The binder, an antibody Fv, covers a mostly helical surface of a fungal thioredoxin domain-containing protein, along with neighbouring strands and loops. Hydrophobic side chains lie there among polar and charged ones.

Target: MEEISDFPQYLKASNADGTHILEATAPWCSQCKAIAPFVEKLTKKYPEARFYNYNTDTALQIAQELGANQMPTFHIFKDGELKDSITGAHGKKLEEAVAKNYDGRVEDVE

Starting design: VH: QITLKESGPTLVKPTQTLTLTCTVSGFPLSLSIINWIRQPPGKALEWLGVISPAGNAYYNAAFMSRLTITKDNSKNQVVLTMNNMDPVDTATYYCARLQVGEELIALAYWGQGTLVTVSS VL: DIQMTQSPSSLSASVGDRVTITCKASQDSTILIAWYQQKPGKAPKLLIYDASSRHTGVPDRFSGSGYGTDFTFTISSLQPEDIATYFCQQIYLWIVTFGQGTKLEIK

A model of the two together, with the target as the first chain:
Amino acid sequence: MEEISDFPQYLKASNADGTHILEATAPWCSQCKAIAPFVEKLTKKYPEARFYNYNTDTALQIAQELGANQMPTFHIFKDGELKDSITGAHGKKLEEAVAKNYDGRVEDVE
Amino acid sequence: QITLKESGPTLVKPTQTLTLTCTVSGFPLSLSIINWIRQPPGKALEWLGVISPAGNAYYNAAFMSRLTITKDNSKNQVVLTMNNMDPVDTATYYCARLQVGEELIALAYWGQGTLVTVSS
Amino acid sequence: DIQMTQSPSSLSASVGDRVTITCKASQDSTILIAWYQQKPGKAPKLLIYDASSRHTGVPDRFSGSGYGTDFTFTISSLQPEDIATYFCQQIYLWIVTFGQGTKLEIK
Repeated sequence: MEEISDFPQYLKASNADGTHILEATAPWCSQCKAIAPFVEKLTKKYPEARFYNYNTDTALQIAQELGANQMPTFHIFKDGELKDSITGAHGKKLEEAVAKNYDGRVEDVE
Repeated sequence: QITLKESGPTLVKPTQTLTLTCTVSGFPLSLSIINWIRQPPGKALEWLGVISPAGNAYYNAAFMSRLTITKDNSKNQVVLTMNNMDPVDTATYYCARLQVGEELIALAYWGQGTLVTVSS
Repeated sequence: DIQMTQSPSSLSASVGDRVTITCKASQDSTILIAWYQQKPGKAPKLLIYDASSRHTGVPDRFSGSGYGTDFTFTISSLQPEDIATYFCQQIYLWIVTFGQGTKLEIK
């Protein structure tokens, strides 16, 4: 999972072709820590998707633009278009949103 | 083909409100980042503000008390409203699209510009 | 907010000369630097983005360099059609800031 630390990185990720998932997080977010193993599984299952996180304490303008009021919040982009957002540590809903917006190879994971 | 076109040219009187419309074509406005820039005759470019794909507007602090940027995605239009115009606001006004690619982030597409004259 | 200080404000040079224009940002932050050419009565045209990359169709004589707060734009061999005003520009977060411009004339 790649960290977005500045605004150019955000613009490039959100406007790129393919499937891009941006997670609003913070170091103090216990629910973000709780879902992290599940998100790691998704990165392996959907290897042509790109997964990113950003720290809402330091990237407030990204959080404001995306409306990320709670953590974790996941925004799913497909080919530069915002397709879905998942608020909270809801692994099944997150995977459904990723799968719906993903054209790539699906890998078998345990 | 990507195009942007500002409405006008426009003559306004001091204290009146300016309204300019940028009509875009060849790309989906809903996914686009549109800026407004002006240039007083013989002077430097002045950035006024931007509207994001989500419809959030961000403004130059010097103008934010007088300036509103909105859009209508279904009409492919971005609208600039500037209150309380003064002769010093006489300028050519441009709308421009920020292009975002793998390496490119820059104002690659500009309208032709529209002259706004403020005089009694 | 970030200020862009561009110098010189005007420049006169001969065909074939090397021309250099500089911009200085008031702080070193996440800065996207671009250079634009503007001919009279026309909208600006993008030449250089990300400090040093040429936009599609821009001749090799145009180049940019720099990092941090100090940026340079160069025309290696001035041509008659290069008469224009040149602007540097940066983006920080959503905010765009232009330099004051350099008016380039041929002797």

HC and LC mark the binder's heavy and light chains, each numbered sequentially. Every structure and outcome here is computed rather than measured, with each effect judged by comparing predicted interfaces. Replacements are made in the working design, the best one so far.

## Design 1: HC 33, HC 105 and LC 93

With valine in place of HC Ile33, tyrosine in place of HC Ile105 and tyrosine in place of LC Leu93, would the binder lose grip?

Prediction: Yes, its grip would loosen.

HC Ile105, in CDR-H3, starts against target Pro8, Leu11 and Lys12, while HC Ile33 grazes target Leu11 and LC Leu93 meets target Gln61. The variant cannot be placed reliably, so its contacts offer no explanation.

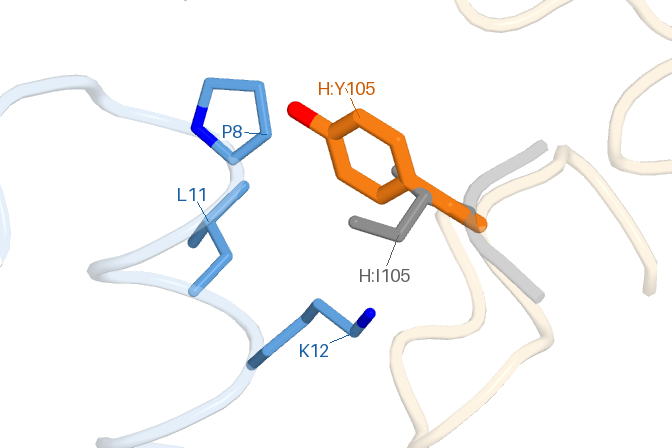
Tyrosine (orange) in place of HC Ile105 (gray), with target Pro8, Leu11 and Lys12 (blue). Each close-up shows one of several predicted models, with close polar atoms joined by dashes; some don't hold up in repeat predictions, and the text doesn't count them.

## Design 2: HC 52, HC 98 and LC 93

Should we prioritize glycine in place of HC Ser52, proline in place of HC Leu98 and glycine in place of LC Leu93?

Prediction: No, expected binding falls.

The original side chains respectively hydrogen-bond to target Glu65, brush target Leu11 and rest against target Gln61. No dependable pose emerges. Lost contacts or altered loop shapes could be responsible.

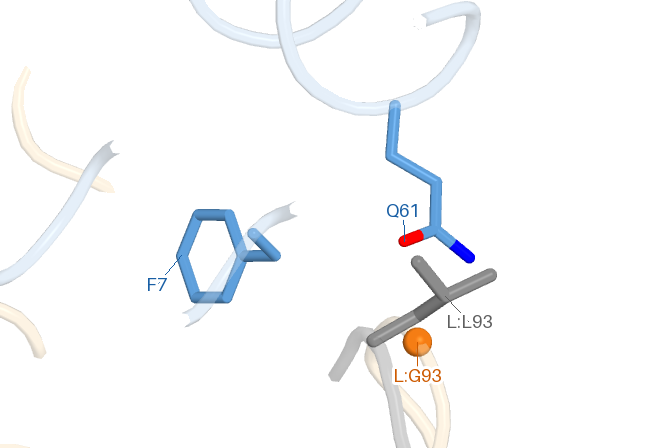
Glycine in place of LC Leu93, with target Phe7 and Gln61.

## Design 3: HC 31, HC 52 and LC 32

Would phenylalanine in place of HC Leu31, tyrosine in place of HC Ser52 and isoleucine in place of LC Leu32 make a stronger or weaker binder?

Prediction: Weaker.

The old residues contact target Glu81, Glu65 and Pro8, respectively. The added rings may crowd the interface, but the new pose is too uncertain to tell.

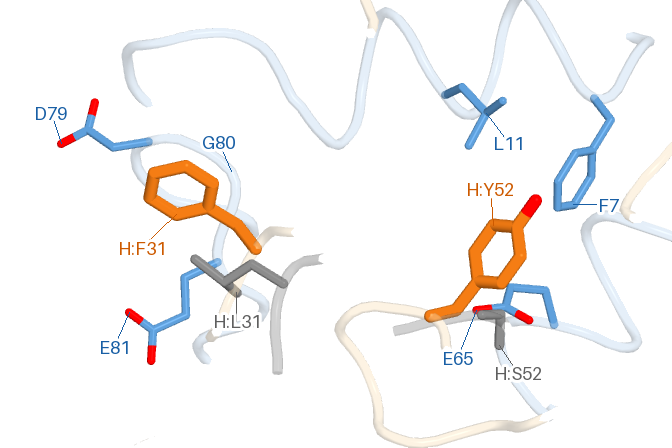
Phenylalanine in place of HC Leu31 and tyrosine in place of HC Ser52, with target Glu65, Gly80 and Glu81.

## Design 4: LC 94

Is phenylalanine in place of LC Trp94 an improvement over the working design?

Prediction: No, it is a step backward.

This CDR-L3 tryptophan lies against target Phe7 and Glu65. A smaller ring might offer too little support in this background, though there is no trustworthy pose to confirm that. We still work from the starting design.

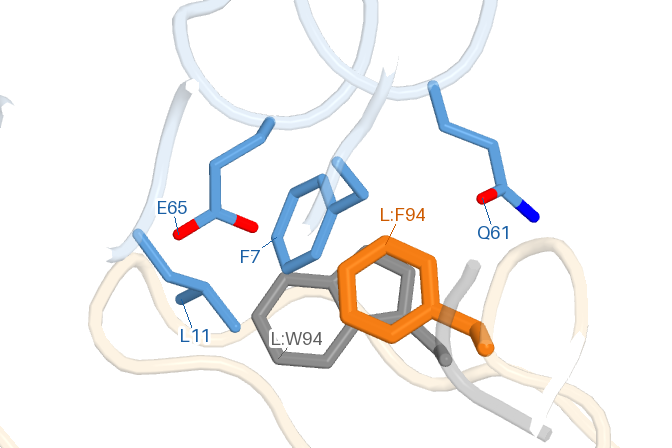
Phenylalanine in place of LC Trp94, with target Phe7, Leu11, Gln61 and Glu65.

## Design 5: LC 93

With phenylalanine in place of LC Leu93, would the binder lose grip?

Prediction: No, its grip would tighten greatly.

Leucine packs against target Gln61. Phenylalanine keeps that contact and also reaches target Phe7. Aromatic rings pack well together, which plausibly explains the gain. This becomes the working design.

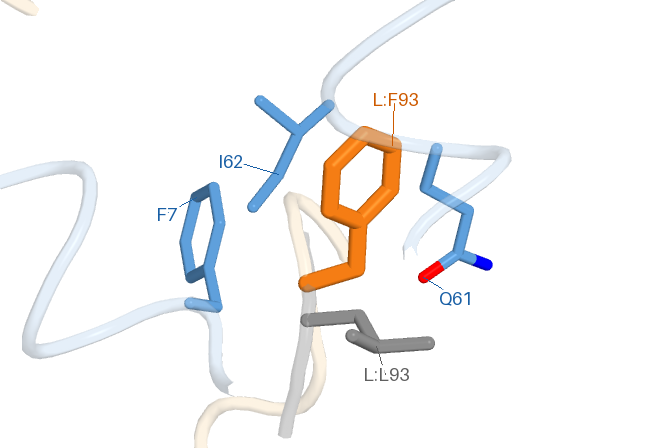
Phenylalanine in place of LC Leu93, with target Phe7, Gln61 and Ile62.

## Design 6: HC 32, HC 101 and LC 94

Should we prioritize glycine in place of HC Ser32, threonine in place of HC Gly101 and phenylalanine in place of LC Trp94?

Prediction: Yes, expected binding rises.

Before and after, HC 32 has no lasting contact, HC 101 skims target Lys12, and LC 94 lies against target Phe7 and Glu65. LC Phe93 newly reaches target Glu65. The LC 94 replacement hurts alone in Design 4, so context seems to matter, but no single replacement can take the credit. All three carry forward.

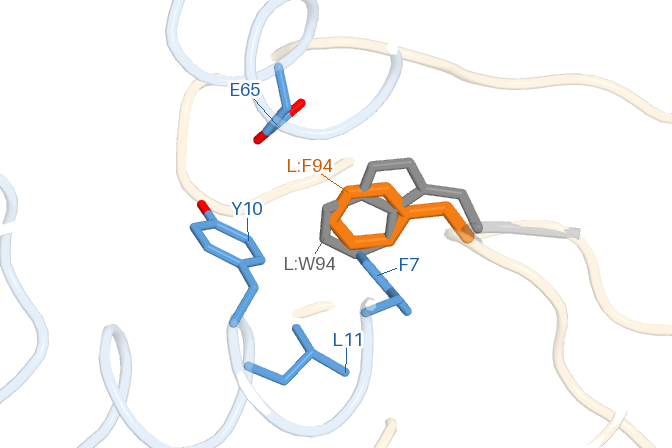
Phenylalanine in place of LC Trp94, with target Phe7, Tyr10, Leu11 and Glu65.

## Design 7: LC 93

Would methionine in place of LC Phe93 make a stronger or weaker binder?

Prediction: Much weaker.

Methionine still meets target Phe7 and Gln61 but loses Glu65. Since leucine also trails phenylalanine here, the site probably prefers a broad, rigid ring to an aliphatic chain. Phenylalanine stays.

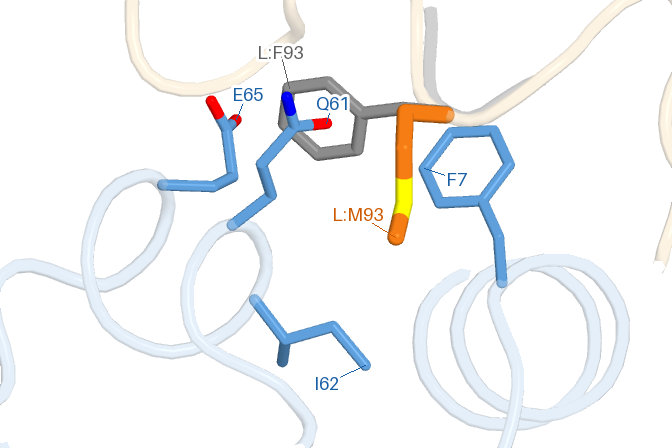
Methionine in place of LC Phe93, with target Phe7, Gln61 and Glu65.

## Design 8: HC 31

Is valine in place of HC Leu31 an improvement over the working design?

Prediction: Yes, an improvement.

Either CDR-H1 residue sits against target Gly80 and Glu81. With valine, HC Ser30 gains contact with target Glu81 and HC Val100 with target Lys12, while LC Phe93 loses target Glu65. The shorter side chain may let the heavy chain settle closer. We keep it.

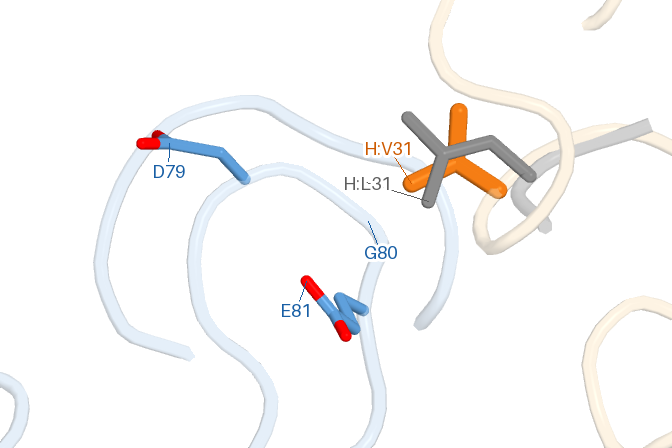
Valine in place of HC Leu31, with target Asp79, Gly80 and Glu81.

## Design 9: HC 56, HC 58 and LC 93

With histidine in place of HC Asn56, glutamate in place of HC Tyr58 and methionine in place of LC Phe93, would the binder lose grip?

Prediction: Yes, its grip would loosen sharply.

In CDR-H2, HC Asn56 hydrogen-bonds to the backbone and side chain of target Glu65, and HC Tyr58 also bonds to that side chain. Histidine only grazes it, and glutamate makes no stable contact, perhaps repelled by the like charge. Methionine meanwhile loses target Phe7. Any of these losses could contribute, and the design is set aside.

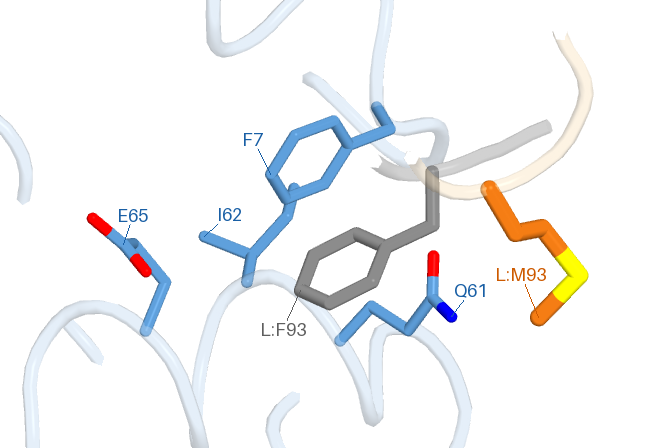
Methionine in place of LC Phe93, with target Phe7, Gln61 and Glu65.

## Design 10: HC 53, LC 91 and LC 94

Should we prioritize asparagine in place of HC Pro53, methionine in place of LC Ile91 and tyrosine in place of LC Phe94?

Prediction: Yes, expected binding rises.

Where proline and isoleucine have no steady partners, asparagine hydrogen-bonds to the backbone of target Gly80 and methionine brushes target Leu11. Tyrosine preserves the ring's packing against target Phe7, Leu11 and Glu65 and adds a hydrogen bond to that glutamate. LC Phe93 also gains target Gln64. The new bonds probably help, though neither is tested alone. All three replacements enter the working design.

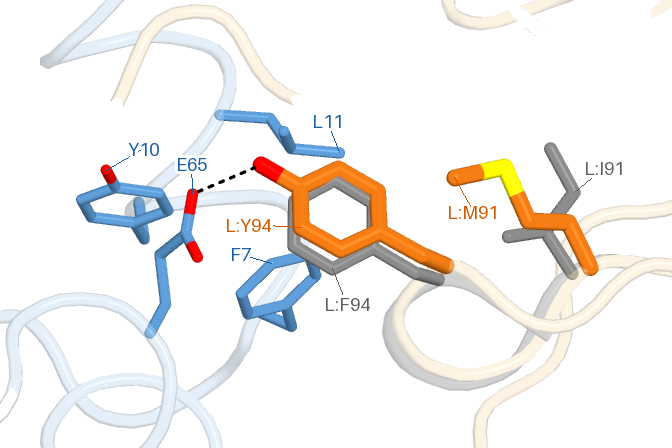
Tyrosine in place of LC Phe94 and methionine in place of LC Ile91, with target Phe7, Leu11 and Glu65.

## Design 11: HC 100, HC 101 and LC 94

Would methionine in place of HC Val100, proline in place of HC Thr101 and phenylalanine in place of LC Tyr94 make a stronger or weaker binder?

Prediction: Much weaker.

HC 100 keeps target Asn15 but loses Leu11 and Lys12, and the faint contact of HC 101 shifts from target Lys12 to Asn15. Hydrogen bonds vanish from LC 94 to target Glu65 and from the HC Glu102 backbone to target Lys12, and HC Ile105 leaves target Pro8. This suggests a displaced CDR-H3. A new bond from HC Ser30 to target Glu81 apparently cannot compensate, and nothing is kept.

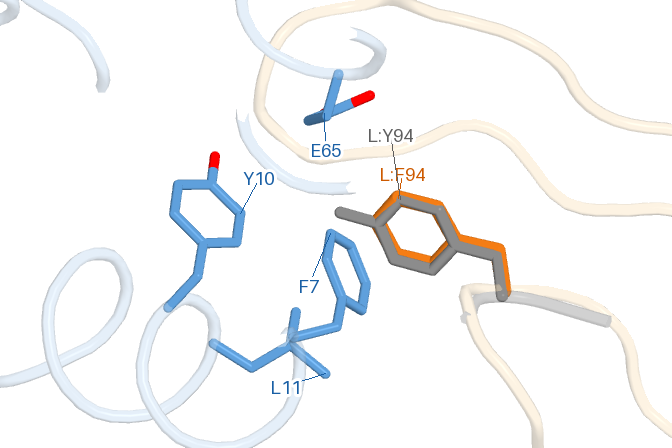
Phenylalanine in place of LC Tyr94, with target Phe7, Leu11 and Glu65.

## Design 12: LC 32

Is phenylalanine in place of LC Leu32 an improvement over the working design?

Prediction: No, it is roughly on par.

This CDR-L1 position goes from grazing target Pro8 to packing against it, and HC Asn53 gains a hydrogen bond to the backbone of target Ser14. However, HC Ile105 loses target Pro8 and HC Val100 loses target Lys12. The changes seem to cancel, so leucine stays.

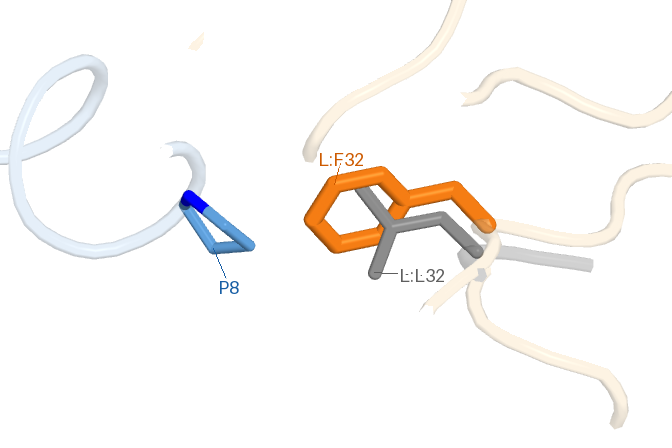
Phenylalanine in place of LC Leu32, with target Pro8.

## Design 13: LC 92

With tryptophan in place of LC Tyr92, would the binder lose grip?

Prediction: No, its grip would stay about the same.

The larger ring turns a glancing contact with target Gln61 into fuller packing, but covering more of this polar side chain apparently earns little. The working design is unchanged.

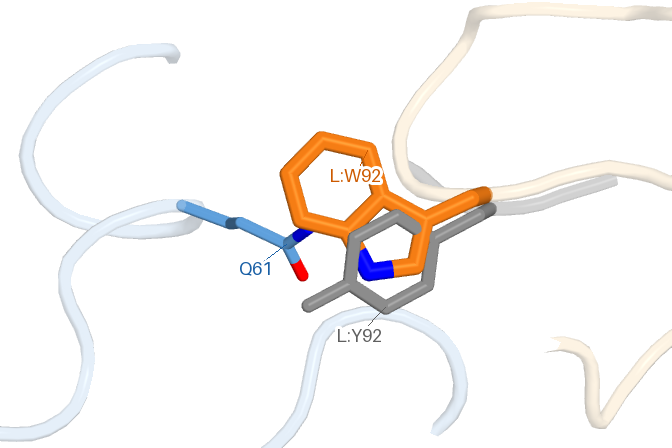
Tryptophan in place of LC Tyr92, with target Gln61.

## Design 14: HC 102

Should we prioritize glycine in place of HC Glu102?

Prediction: There is no particular reason to, as expected binding hardly changes.

The backbone hydrogen bond to target Lys12 fades to a light touch, and HC Val100 also loses that lysine. HC Glu103 forms a salt bridge with it instead, possibly making up the difference. We retain HC Glu102.

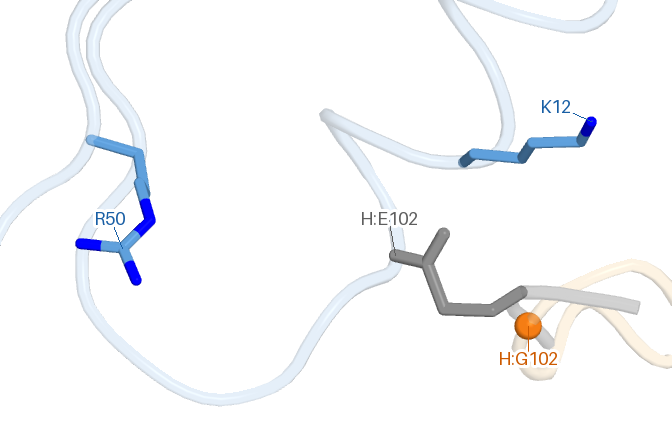
Glycine in place of HC Glu102, with target Lys12 and Arg50.

## Design 15: LC 92

Would histidine in place of LC Tyr92 make a stronger or weaker binder?

Prediction: Neither; it is comparable to before.

Histidine hydrogen-bonds to target Gln61, which tyrosine only skims. The bond may simply replace one with water, bringing little net benefit. Tyrosine stays.

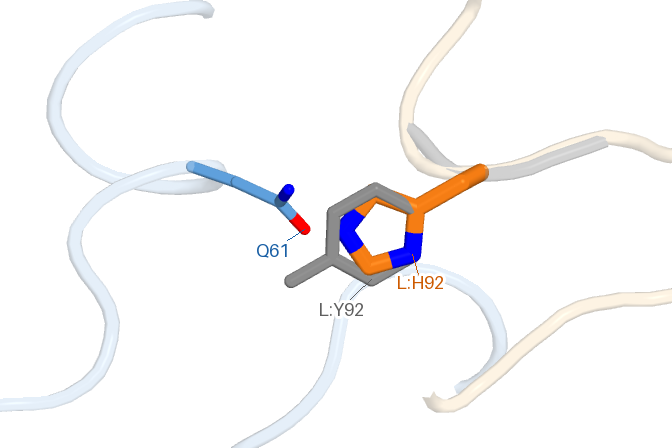
Histidine in place of LC Tyr92, with target Gln61.

## Design 16: HC 53

Is tyrosine in place of HC Asn53 an improvement over the working design?

Prediction: No, it is a step backward.

Tyrosine hydrogen-bonds to target Tyr10 and nestles against target Tyr10, Phe77 and Leu82, but gives up the bond to the backbone of target Gly80. Despite the ring's wider reach, the compact asparagine seems to fit this loop better.

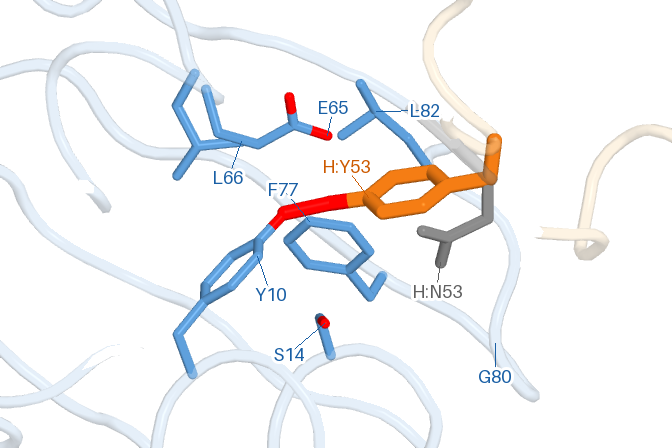
Tyrosine in place of HC Asn53, with target Tyr10, Phe77, Gly80 and Leu82.

## What the target wants

Design 10 is the best overall, predicted to bind far better than the start. It carries HC Val31, Gly32, Asn53 and Thr101, with LC Met91, Phe93 and Tyr94.

Final design: VH: QITLKESGPTLVKPTQTLTLTCTVSGFPLSVGIINWIRQPPGKALEWLGVISNAGNAYYNAAFMSRLTITKDNSKNQVVLTMNNMDPVDTATYYCARLQVTEELIALAYWGQGTLVTVSS VL: DIQMTQSPSSLSASVGDRVTITCKASQDSTILIAWYQQKPGKAPKLLIYDASSRHTGVPDRFSGSGYGTDFTFTISSLQPEDIATYFCQQMYFYIVTFGQGTKLEIK

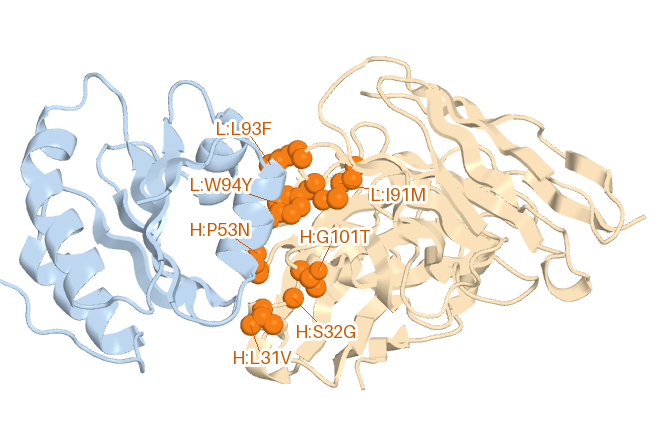
The final complex, with the target pale blue, the binder pale orange and side chains that differ from the start as orange spheres.

The predictions favor aromatic CDR-L3 side chains around target Phe7. Phenylalanine at LC 93 has the clearest support, while tyrosine at LC 94, tested only in combination, both packs and bonds to target Glu65. They also favor keeping the hydrogen-bond donors HC Ser52, Asn56 and Tyr58 around that glutamate, and the aliphatic HC Val100 and Ile105 against target Leu11 and Lys12. Near target Gly80, compact residues do best: valine at HC 31 and asparagine at HC 53.

The predictions argue against leucine or methionine at LC 93 and tyrosine at HC 53. Less certainly, because these come in groups, they disfavor negative charge beside target Glu65 and prolines at HC 98 or 101. Extra contacts from LC 32 or LC 92 bring no clear predicted gain.